# Substitutions in a minibinder designed against a Capnocytophaga toxin

Target, a toxin from Capnocytophaga or one domain of it: MNYKFKATPNFAKELKTLAKKYKSLKQDIEELKKEYEENPLLGNSLGGGYRKIRLKISSKKQGKRGGARVITHEVILNIATDEETTSVLLISIYDKSDFSTIDITPFKDFVKEYREQEEENLKNK

Starting binder, 63 residues: MDEIEFYEELVKRDPDLAKIAISERKAELKEMLRNSDGYSQEERTELWYIYHKLTSLEYKLEQ

This is the structural model for those sequences.
Amino acid sequence: MNYKFKATPNFAKELKTLAKKYKSLKQDIEELKKEYEENPLLGNSLGGGYRKIRLKISSKKQGKRGGARVITHEVILNIATDEETTSVLLISIYDKSDFSTIDITPFKDFVKEYREQEEENLKNK
Amino acid sequence: MDEIEFYEELVKRDPDLAKIAISERKAELKEMLRNSDGYSQEERTELWYIYHKLTSLEYKLEQ
Repeated sequence: MNYKFKATPNFAKELKTLAKKYKSLKQDIEELKKEYEENPLLGNSLGGGYRKIRLKISSKKQGKRGGARVITHEVILNIATDEETTSVLLISIYDKSDFSTIDITPFKDFVKEYREQEEENLKNK
Repeated sequence: MDEIEFYEELVKRDPDLAKIAISERKAELKEMLRNSDGYSQEERTELWYIYHKLTSLEYKLEQ
């Protein structure tokens, strides 16, 4: 199984902001990607391909309690000439000290459009 | 004019002012979402919608 990770503009901004506060955070995200590939059941399913994943912030001494949450969306892409690829979209990251949870409903239109464009791009290859 | 359309137009017209206005509005929304006991679920969803859209606009301003 091949994996592809992409970030939304929302995730990229949130990561940039939090990384100013927690200098380990970009490395913590790289470790999360590896964990995601090793455990296809990582986190809690929110339905419709969405997941909420607990992220330990290594530079925050609270361990996983009081850490961050990462929201993802995934699909499996069937490419006629290649192996199956799991396409993971990184949607949001937030510190539990800032929010206990977030509402993912506002992302659904963006994700739908992203996935439609992604599928169209594969057809043109 | 809905709130997001206002900020989208402000980004086009005056991006320096937009950065300031978006930052101030996001700080306000963050406090409202942290202290949201008095809001209905529908009201909270709308506040989250605005918050996330403004975050995406900030990213675009930084490009």

The site comprised a target helix running from Pro9 to Lys16, a loop including Ser97, Asp98, Phe99, Ile102 and Asp103, and the helical residues Thr105 to Phe107. Helix 2 of the binder met the loop through Lys30 and Arg34. Helix 3 crossed the site, with its Thr45 at target Asp103, its Trp48, Tyr49, Tyr51 and His52 along the stretch from target Phe99 to Phe107, and its Thr55, Glu58, Tyr59 and Glu62 around target Lys13.

All structures and changes in binding were computed, and none was checked by experiment. Each design was built on, and compared with, the best design so far, initially the starting binder.

## Helix 3, the target loop and the binder's outer positions

Design 1 combined Gln41Lys, His52Lys and Ser56Gly in helix 3, and its predicted affinity was much lower. His52 had rested against target Pro106 and Phe107, while Gln41 and Ser56 had only grazed the site. No reliable complex was obtained. A charge beside nonpolar rings or a helix-loosening glycine could have been responsible, but the effects were not separated.

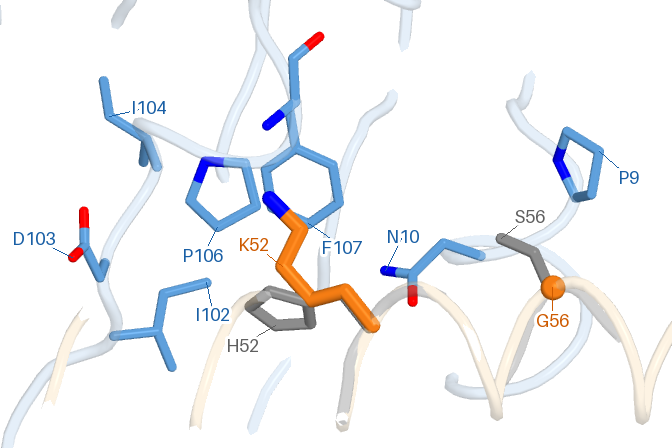
His52Lys and Ser56Gly overlaid on the earlier pose near target Pro9, Asn10, Pro106 and Phe107, with old side chains gray, new ones orange and target residues blue. In every panel, a dashed line is a polar contact in that particular model; the text counts only contacts that most of the models share.

Design 2 carried Lys30Tyr in helix 2, which lowered predicted affinity sharply. The lysine had lain against target Asp98 and Phe99 and formed a salt bridge with Asp98. A neutral, bulky tyrosine cannot supply that charge pairing, which may explain why the binder could no longer be placed with confidence.

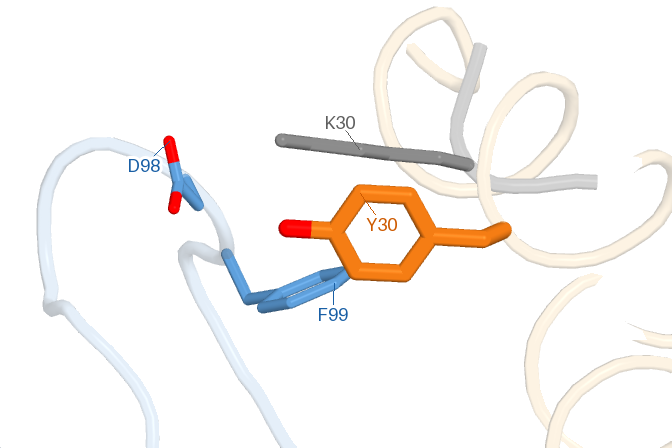
Lys30Tyr beside target Asp98 and Phe99.

With Phe6Tyr in helix 1, Lys19Leu in helix 2 and Asp37Glu in a loop, design 3 had a higher predicted affinity and became the best design so far. None of these positions touched the target consistently, before or after. Elsewhere in the binder, Glu58 gained a salt bridge to target Lys13, Lys60 came against target Pro9, and Glu62 stopped packing against Lys13. The benefit was presumably indirect and could not be assigned to one substitution. All three were carried forward.

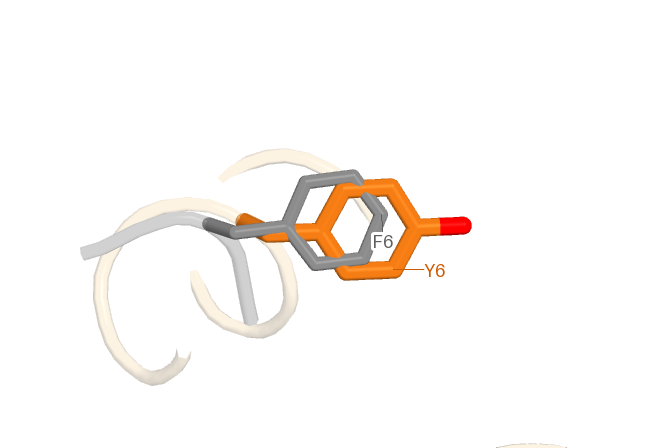
Phe6Tyr, with no target residue near enough to be drawn.

Design 4 introduced Gln41Asn in helix 3, and predicted affinity was lower. The glutamine had brushed target Asp103, whereas asparagine, one methylene shorter, made no lasting contact. Reduced reach or asparagine's weaker preference for helices may have mattered.

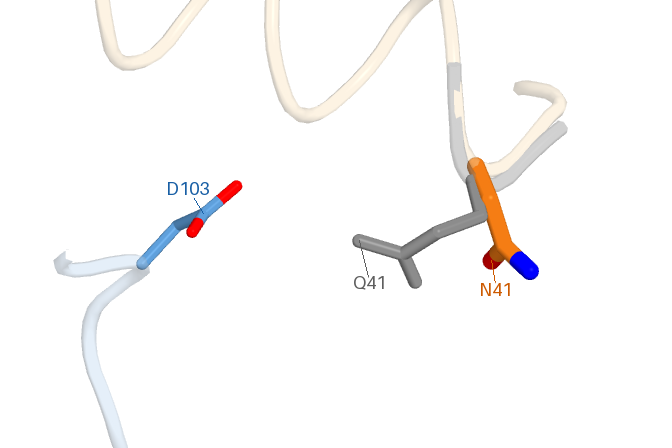
Gln41Asn near target Asp103.

Leu33Met, Gln41Glu and Tyr49Trp gave design 5 a far lower predicted affinity. Leu33, in helix 2, had lightly touched target Phe99, and Tyr49 had covered target Pro106. The new binding mode was uncertain. Glutamate may have been repelled by target Asp103, or the larger ring may have fitted poorly, although methionine could also have contributed.

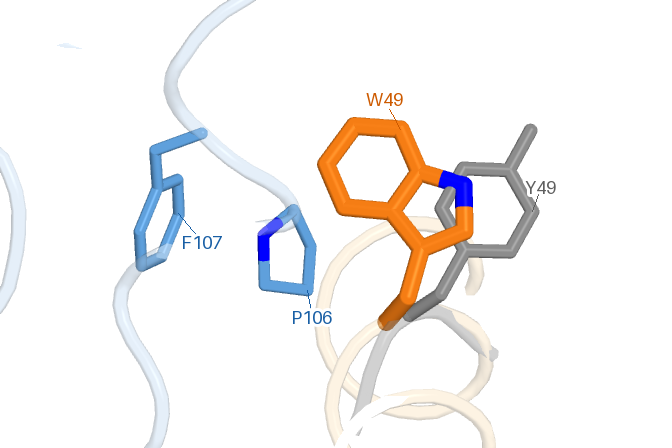
Tyr49Trp superimposed on the earlier pose, with target Pro106 and Phe107.

Design 6 joined Leu10Ala in helix 1 with Glu24Ala and Arg34Lys in helix 2, and predicted affinity fell. Neither alanine position engaged the target. Lys34 still lay against target Asp98 and Phe99 but lacked the arginine's hydrogen bonds to the backbone of Ser97 and Asp98. The binder also lost a hydrogen bond from His52 to the target Asp103 backbone and the Glu58 salt bridge to target Lys13. Removal of arginine's branched hydrogen-bond donor was a plausible cause, though it was not tested alone.

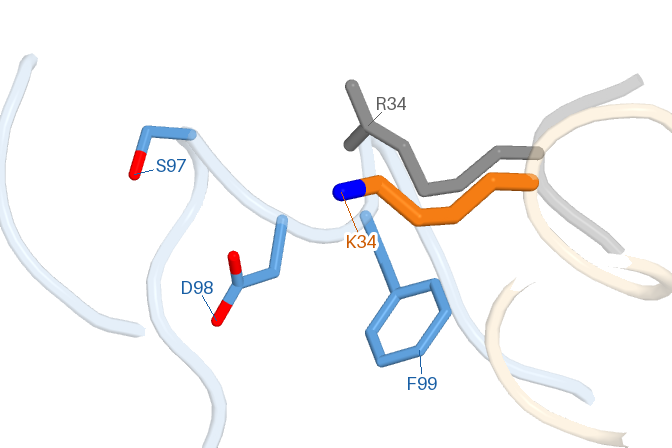
Arg34Lys alongside target Ser97, Asp98 and Phe99.

## The middle of helix 3 and the flanking salt bridges

In design 7, Thr55Leu made predicted affinity much lower. The threonine had fitted against Asn10 and Lys13 of the target helix, and the variant had no dependable bound position. Leucine may have been too large or too nonpolar for these polar neighbours.

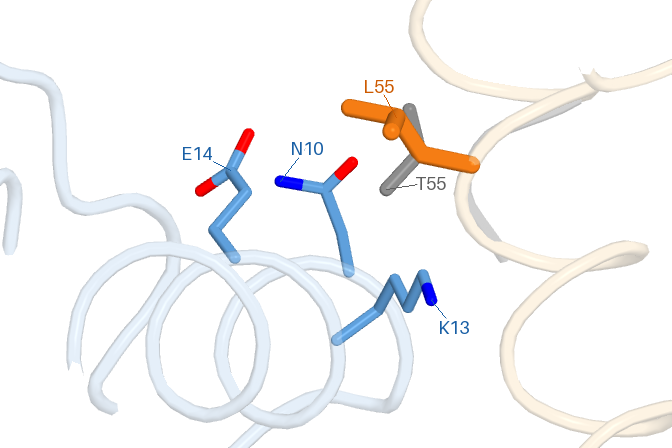
Thr55Leu placed on the earlier pose beside target Asn10, Lys13 and Glu14.

Design 8, with Trp48Asn, showed a large drop in predicted affinity. The tryptophan had spanned target Phe99, Ile102 and Asp103. A small polar amide offers little of the indole's broad nonpolar surface, which probably explained why no convincing complex emerged.

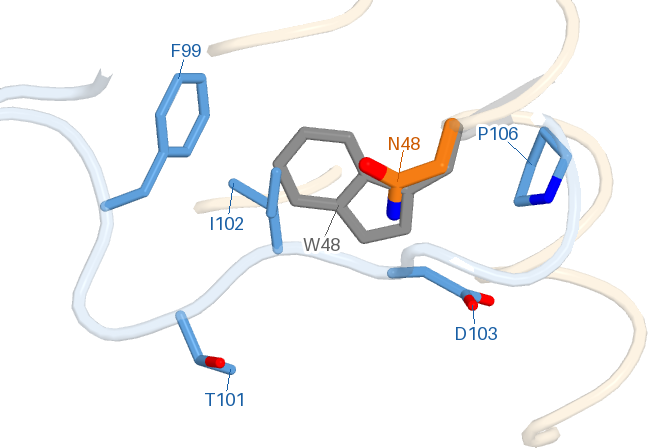
Trp48Asn overlaid on the earlier pose, facing target Phe99, Ile102 and Asp103.

Design 9 brought together Lys30Met, Tyr49Phe and His52Phe, and was predicted to have far lower affinity. Its placement was unreliable. Methionine removed the charge that had paired with target Asp98, Phe49 lacked the hydroxyl of the ring on target Pro106, and Phe52 had no side-chain donor for the target Asp103 backbone. Any of these losses of polarity could have contributed.

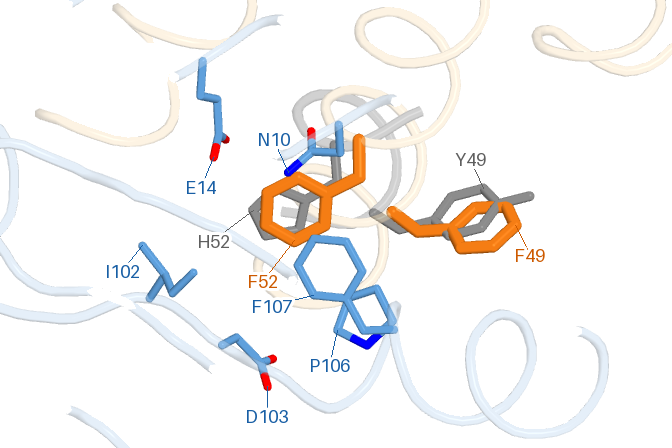
His52Phe and Tyr49Phe near target Asp103, Pro106 and Phe107.

For design 10, containing Trp48Leu, Thr55Ser and Glu62Tyr, predicted affinity was much lower. The substitutions shrank the side chains facing target Phe99 and Asn10 and removed the carboxylate that had linked the end of helix 3 to target Lys13 and Lys16. With no trustworthy complex, lost packing could not be distinguished from lost salt bridges as the cause.

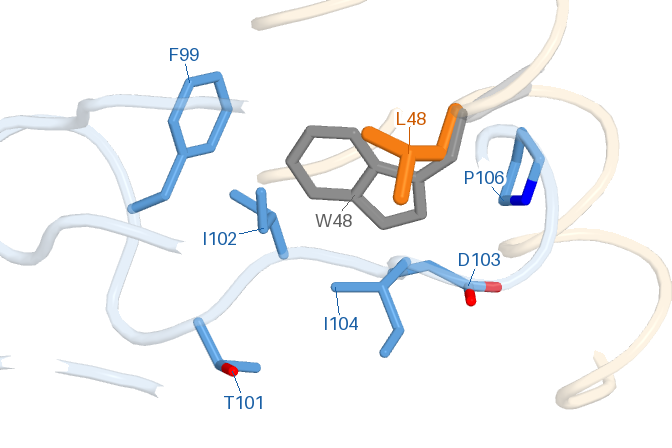
Trp48Leu superimposed on the earlier pose near target Phe99, Ile102 and Pro106.

Lys30Arg alone, in design 11, greatly reduced predicted affinity. Although the positive charge facing target Asp98 remained, the bound arrangement became uncertain. Together with design 2, this suggested that the position depended on lysine's length and slim shape, and that charge was not sufficient.

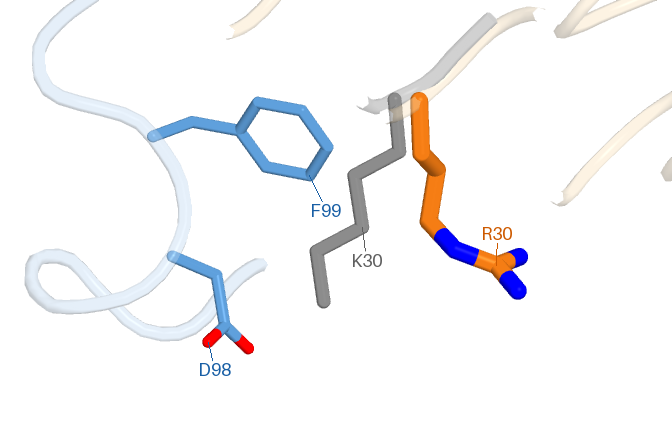
Lys30Arg next to target Asp98 and Phe99.

Design 12 combined Lys30Arg with Arg34Met and Glu58Asp, and predicted affinity was far lower. Methionine could not reproduce the hydrogen bonds from Arg34 to the target loop, and aspartate had less reach toward target Lys13. No clear binding mode was found, but Lys30Arg had done the same alone, so the cost of the other substitutions remained unknown.

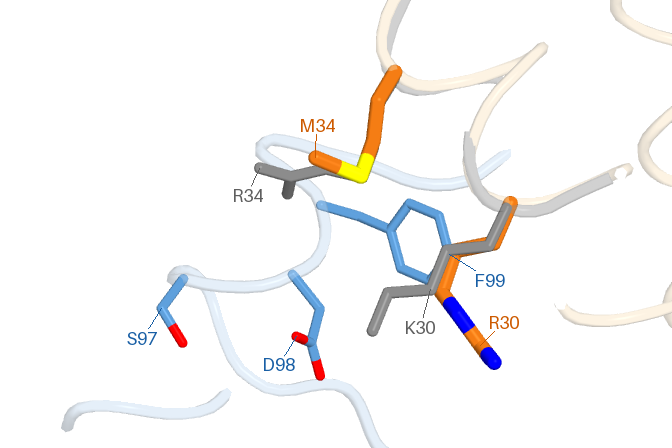
Arg34Met and Lys30Arg placed on the earlier pose with target Ser97, Asp98 and Phe99.

## The surfaces around target Lys13 and Phe99

Thr55Gln left design 13 with a much lower predicted affinity. The side chain facing target Asn10 and Lys13 stayed polar, yet the binder could not be positioned reliably. Because leucine and glutamine fared alike, threonine's compact, branched shape seemed more important than polarity alone.

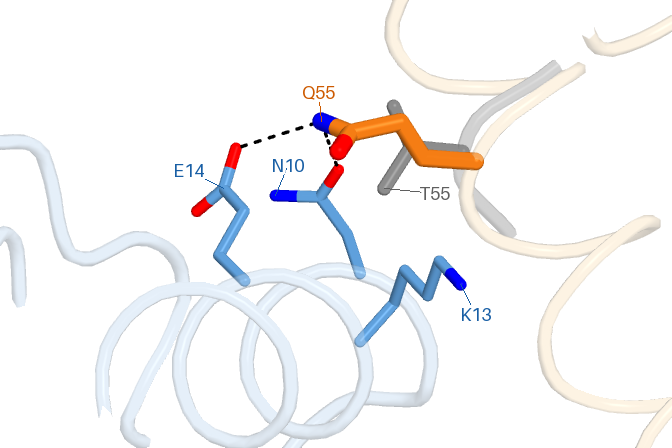
Thr55Gln beside target Asn10, Lys13 and Glu14.

Design 14 carried Leu33Phe, Arg34Ala and Tyr59Phe, and predicted affinity dropped steeply. These added bulk near target Phe99, removed the arginine that had held the target loop, and took the hydroxyl from the ring lying on target Pro9, Ala12 and Lys13. The modelled complex was too uncertain to show which mattered most.

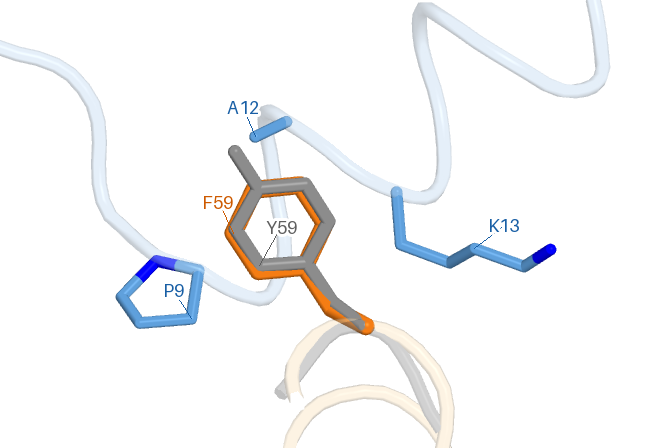
Tyr59Phe overlaid on the earlier pose against target Pro9, Ala12 and Lys13.

Design 15 contained only Trp48Leu and had a far lower predicted affinity. Like asparagine, leucine yielded no credible complex despite being hydrophobic. The target surface from Phe99 to Asp103 therefore appeared to need the area of a large, flat ring. This substitution could also have accounted for design 10 by itself.

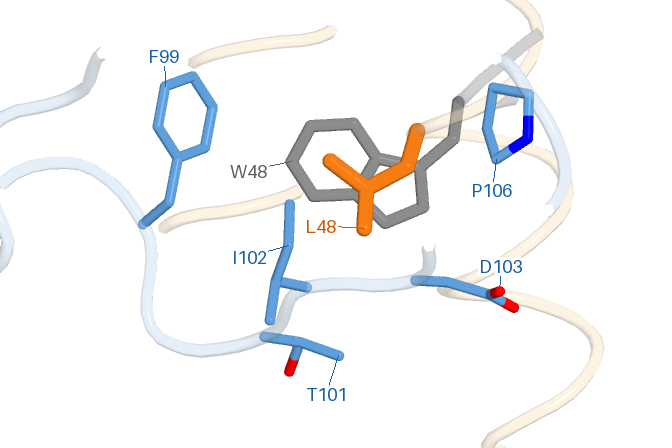
Trp48Leu facing target Phe99, Ile102 and Asp103.

With Leu33Val, the predicted affinity of design 16 was much lower. The leucine's marginal contact with target Phe99 did not explain the loss of a defined binding mode. Valine is less suited to helices and may have disturbed helix 2 between the binder's Lys30 and Arg34.

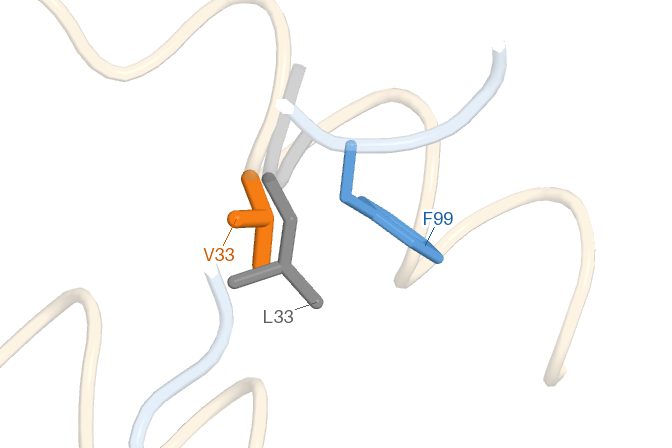
Leu33Val superimposed on the earlier pose near target Phe99.

## Helix 3 from target Asp103 to Asn10

Design 17 introduced Thr45His, which lowered predicted affinity. Histidine kept the threonine's hydrogen bond to target Asp103 and its contact with Thr105, and additionally reached Pro106. The contacts thus did not explain the decline, although the larger ring may have fitted less comfortably.

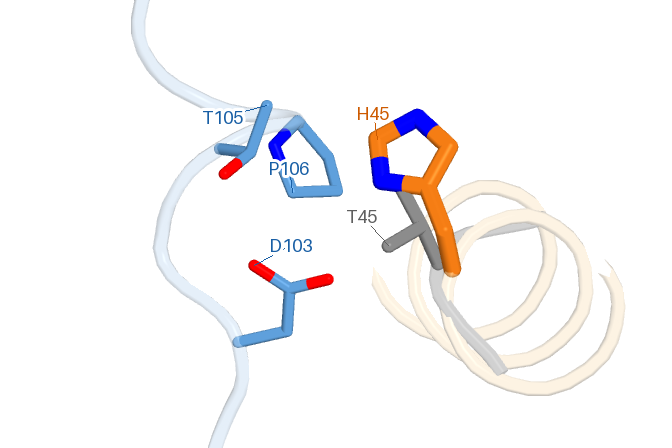
Thr45His with target Asp103, Thr105 and Pro106.

Design 18 introduced His52Tyr, and predicted affinity was much higher, making it the best design so far. Like histidine, tyrosine hydrogen-bonded to the target Asp103 backbone and lay against Pro106 and Phe107. The binder's Thr45 also gained packing against target Asp103 and Pro106. The larger ring probably filled this nonpolar patch better while retaining a donor, seating the helix more snugly. Tyr52 was carried forward.

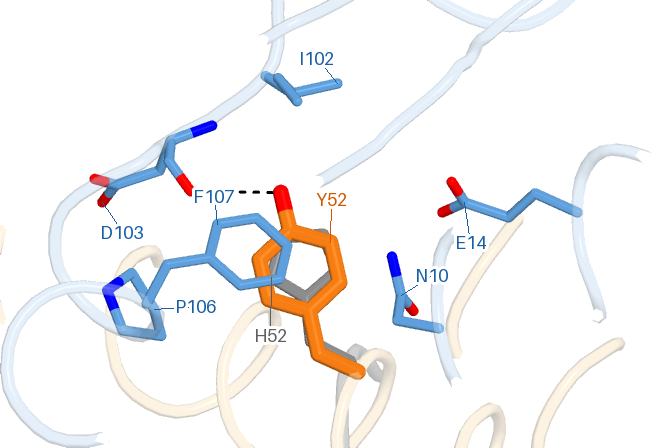
His52Tyr beside target Asp103, Pro106 and Phe107.

Thr55Leu, Ser56Gly and Leu57Phe, consecutive in helix 3, gave design 19 a far lower predicted affinity. Ser56 had skimmed target Pro9 and Asn10, and Leu57 had made no persistent target contact. The variant could not be placed reliably. Thr55Leu had had that effect alone in design 7 and may have sufficed here, even with Tyr52 present.

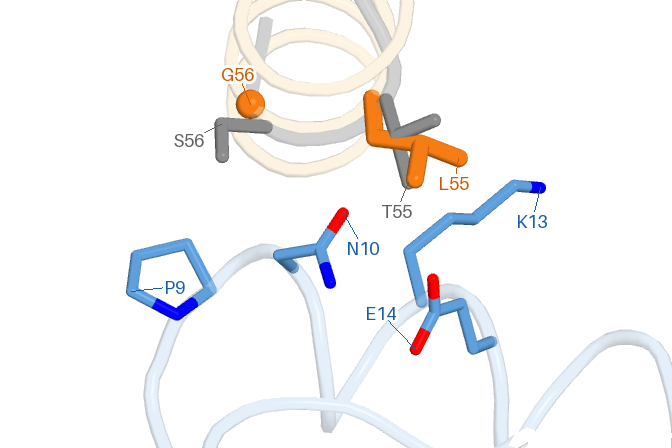
Thr55Leu and Ser56Gly placed on the earlier pose near target Pro9, Asn10, Lys13 and Glu14.

## The interface as a whole

Design 18 was the best overall, carrying Phe6Tyr, Lys19Leu, Asp37Glu and His52Tyr. Its predicted affinity was much higher than that of the starting binder, and its interface was modelled with confidence.

Final binder: MDEIEYYEELVKRDPDLALIAISERKAELKEMLRNSEGYSQEERTELWYIYYKLTSLEYKLEQ

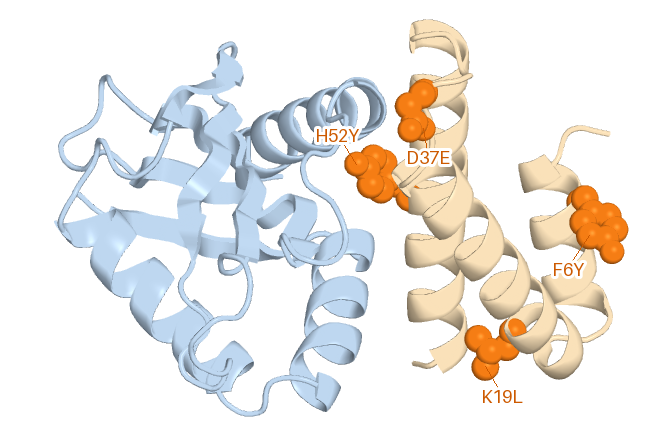
The final complex, with the target pale blue, the binder pale orange and the side chains that differ from the start as orange spheres.

The predictions favored a binder with an aromatic centre and polar contacts on either side. Single substitutions gave the clearest evidence: a broad tryptophan at binder position 48 over target Phe99 and Ile102, a hydrogen-bonding tyrosine at 52 against target Pro106 and Phe107, lysine at 30 opposite target Asp98, and compact threonines at 45 and 55. The binder's Leu33 and Gln41 were also preferred to shorter relatives despite their faint contacts.

Support was less direct for the binder's Arg34 at the loop backbone, Tyr49 and Tyr59 on the target prolines, and Glu58 and Glu62 facing the target lysines, because these changed only in combinations. The binder's Tyr51, against target Phe99, was never varied. Overall, the predictions argued against shrinking Trp48, enlarging either threonine or replacing Lys30, even with another positive residue.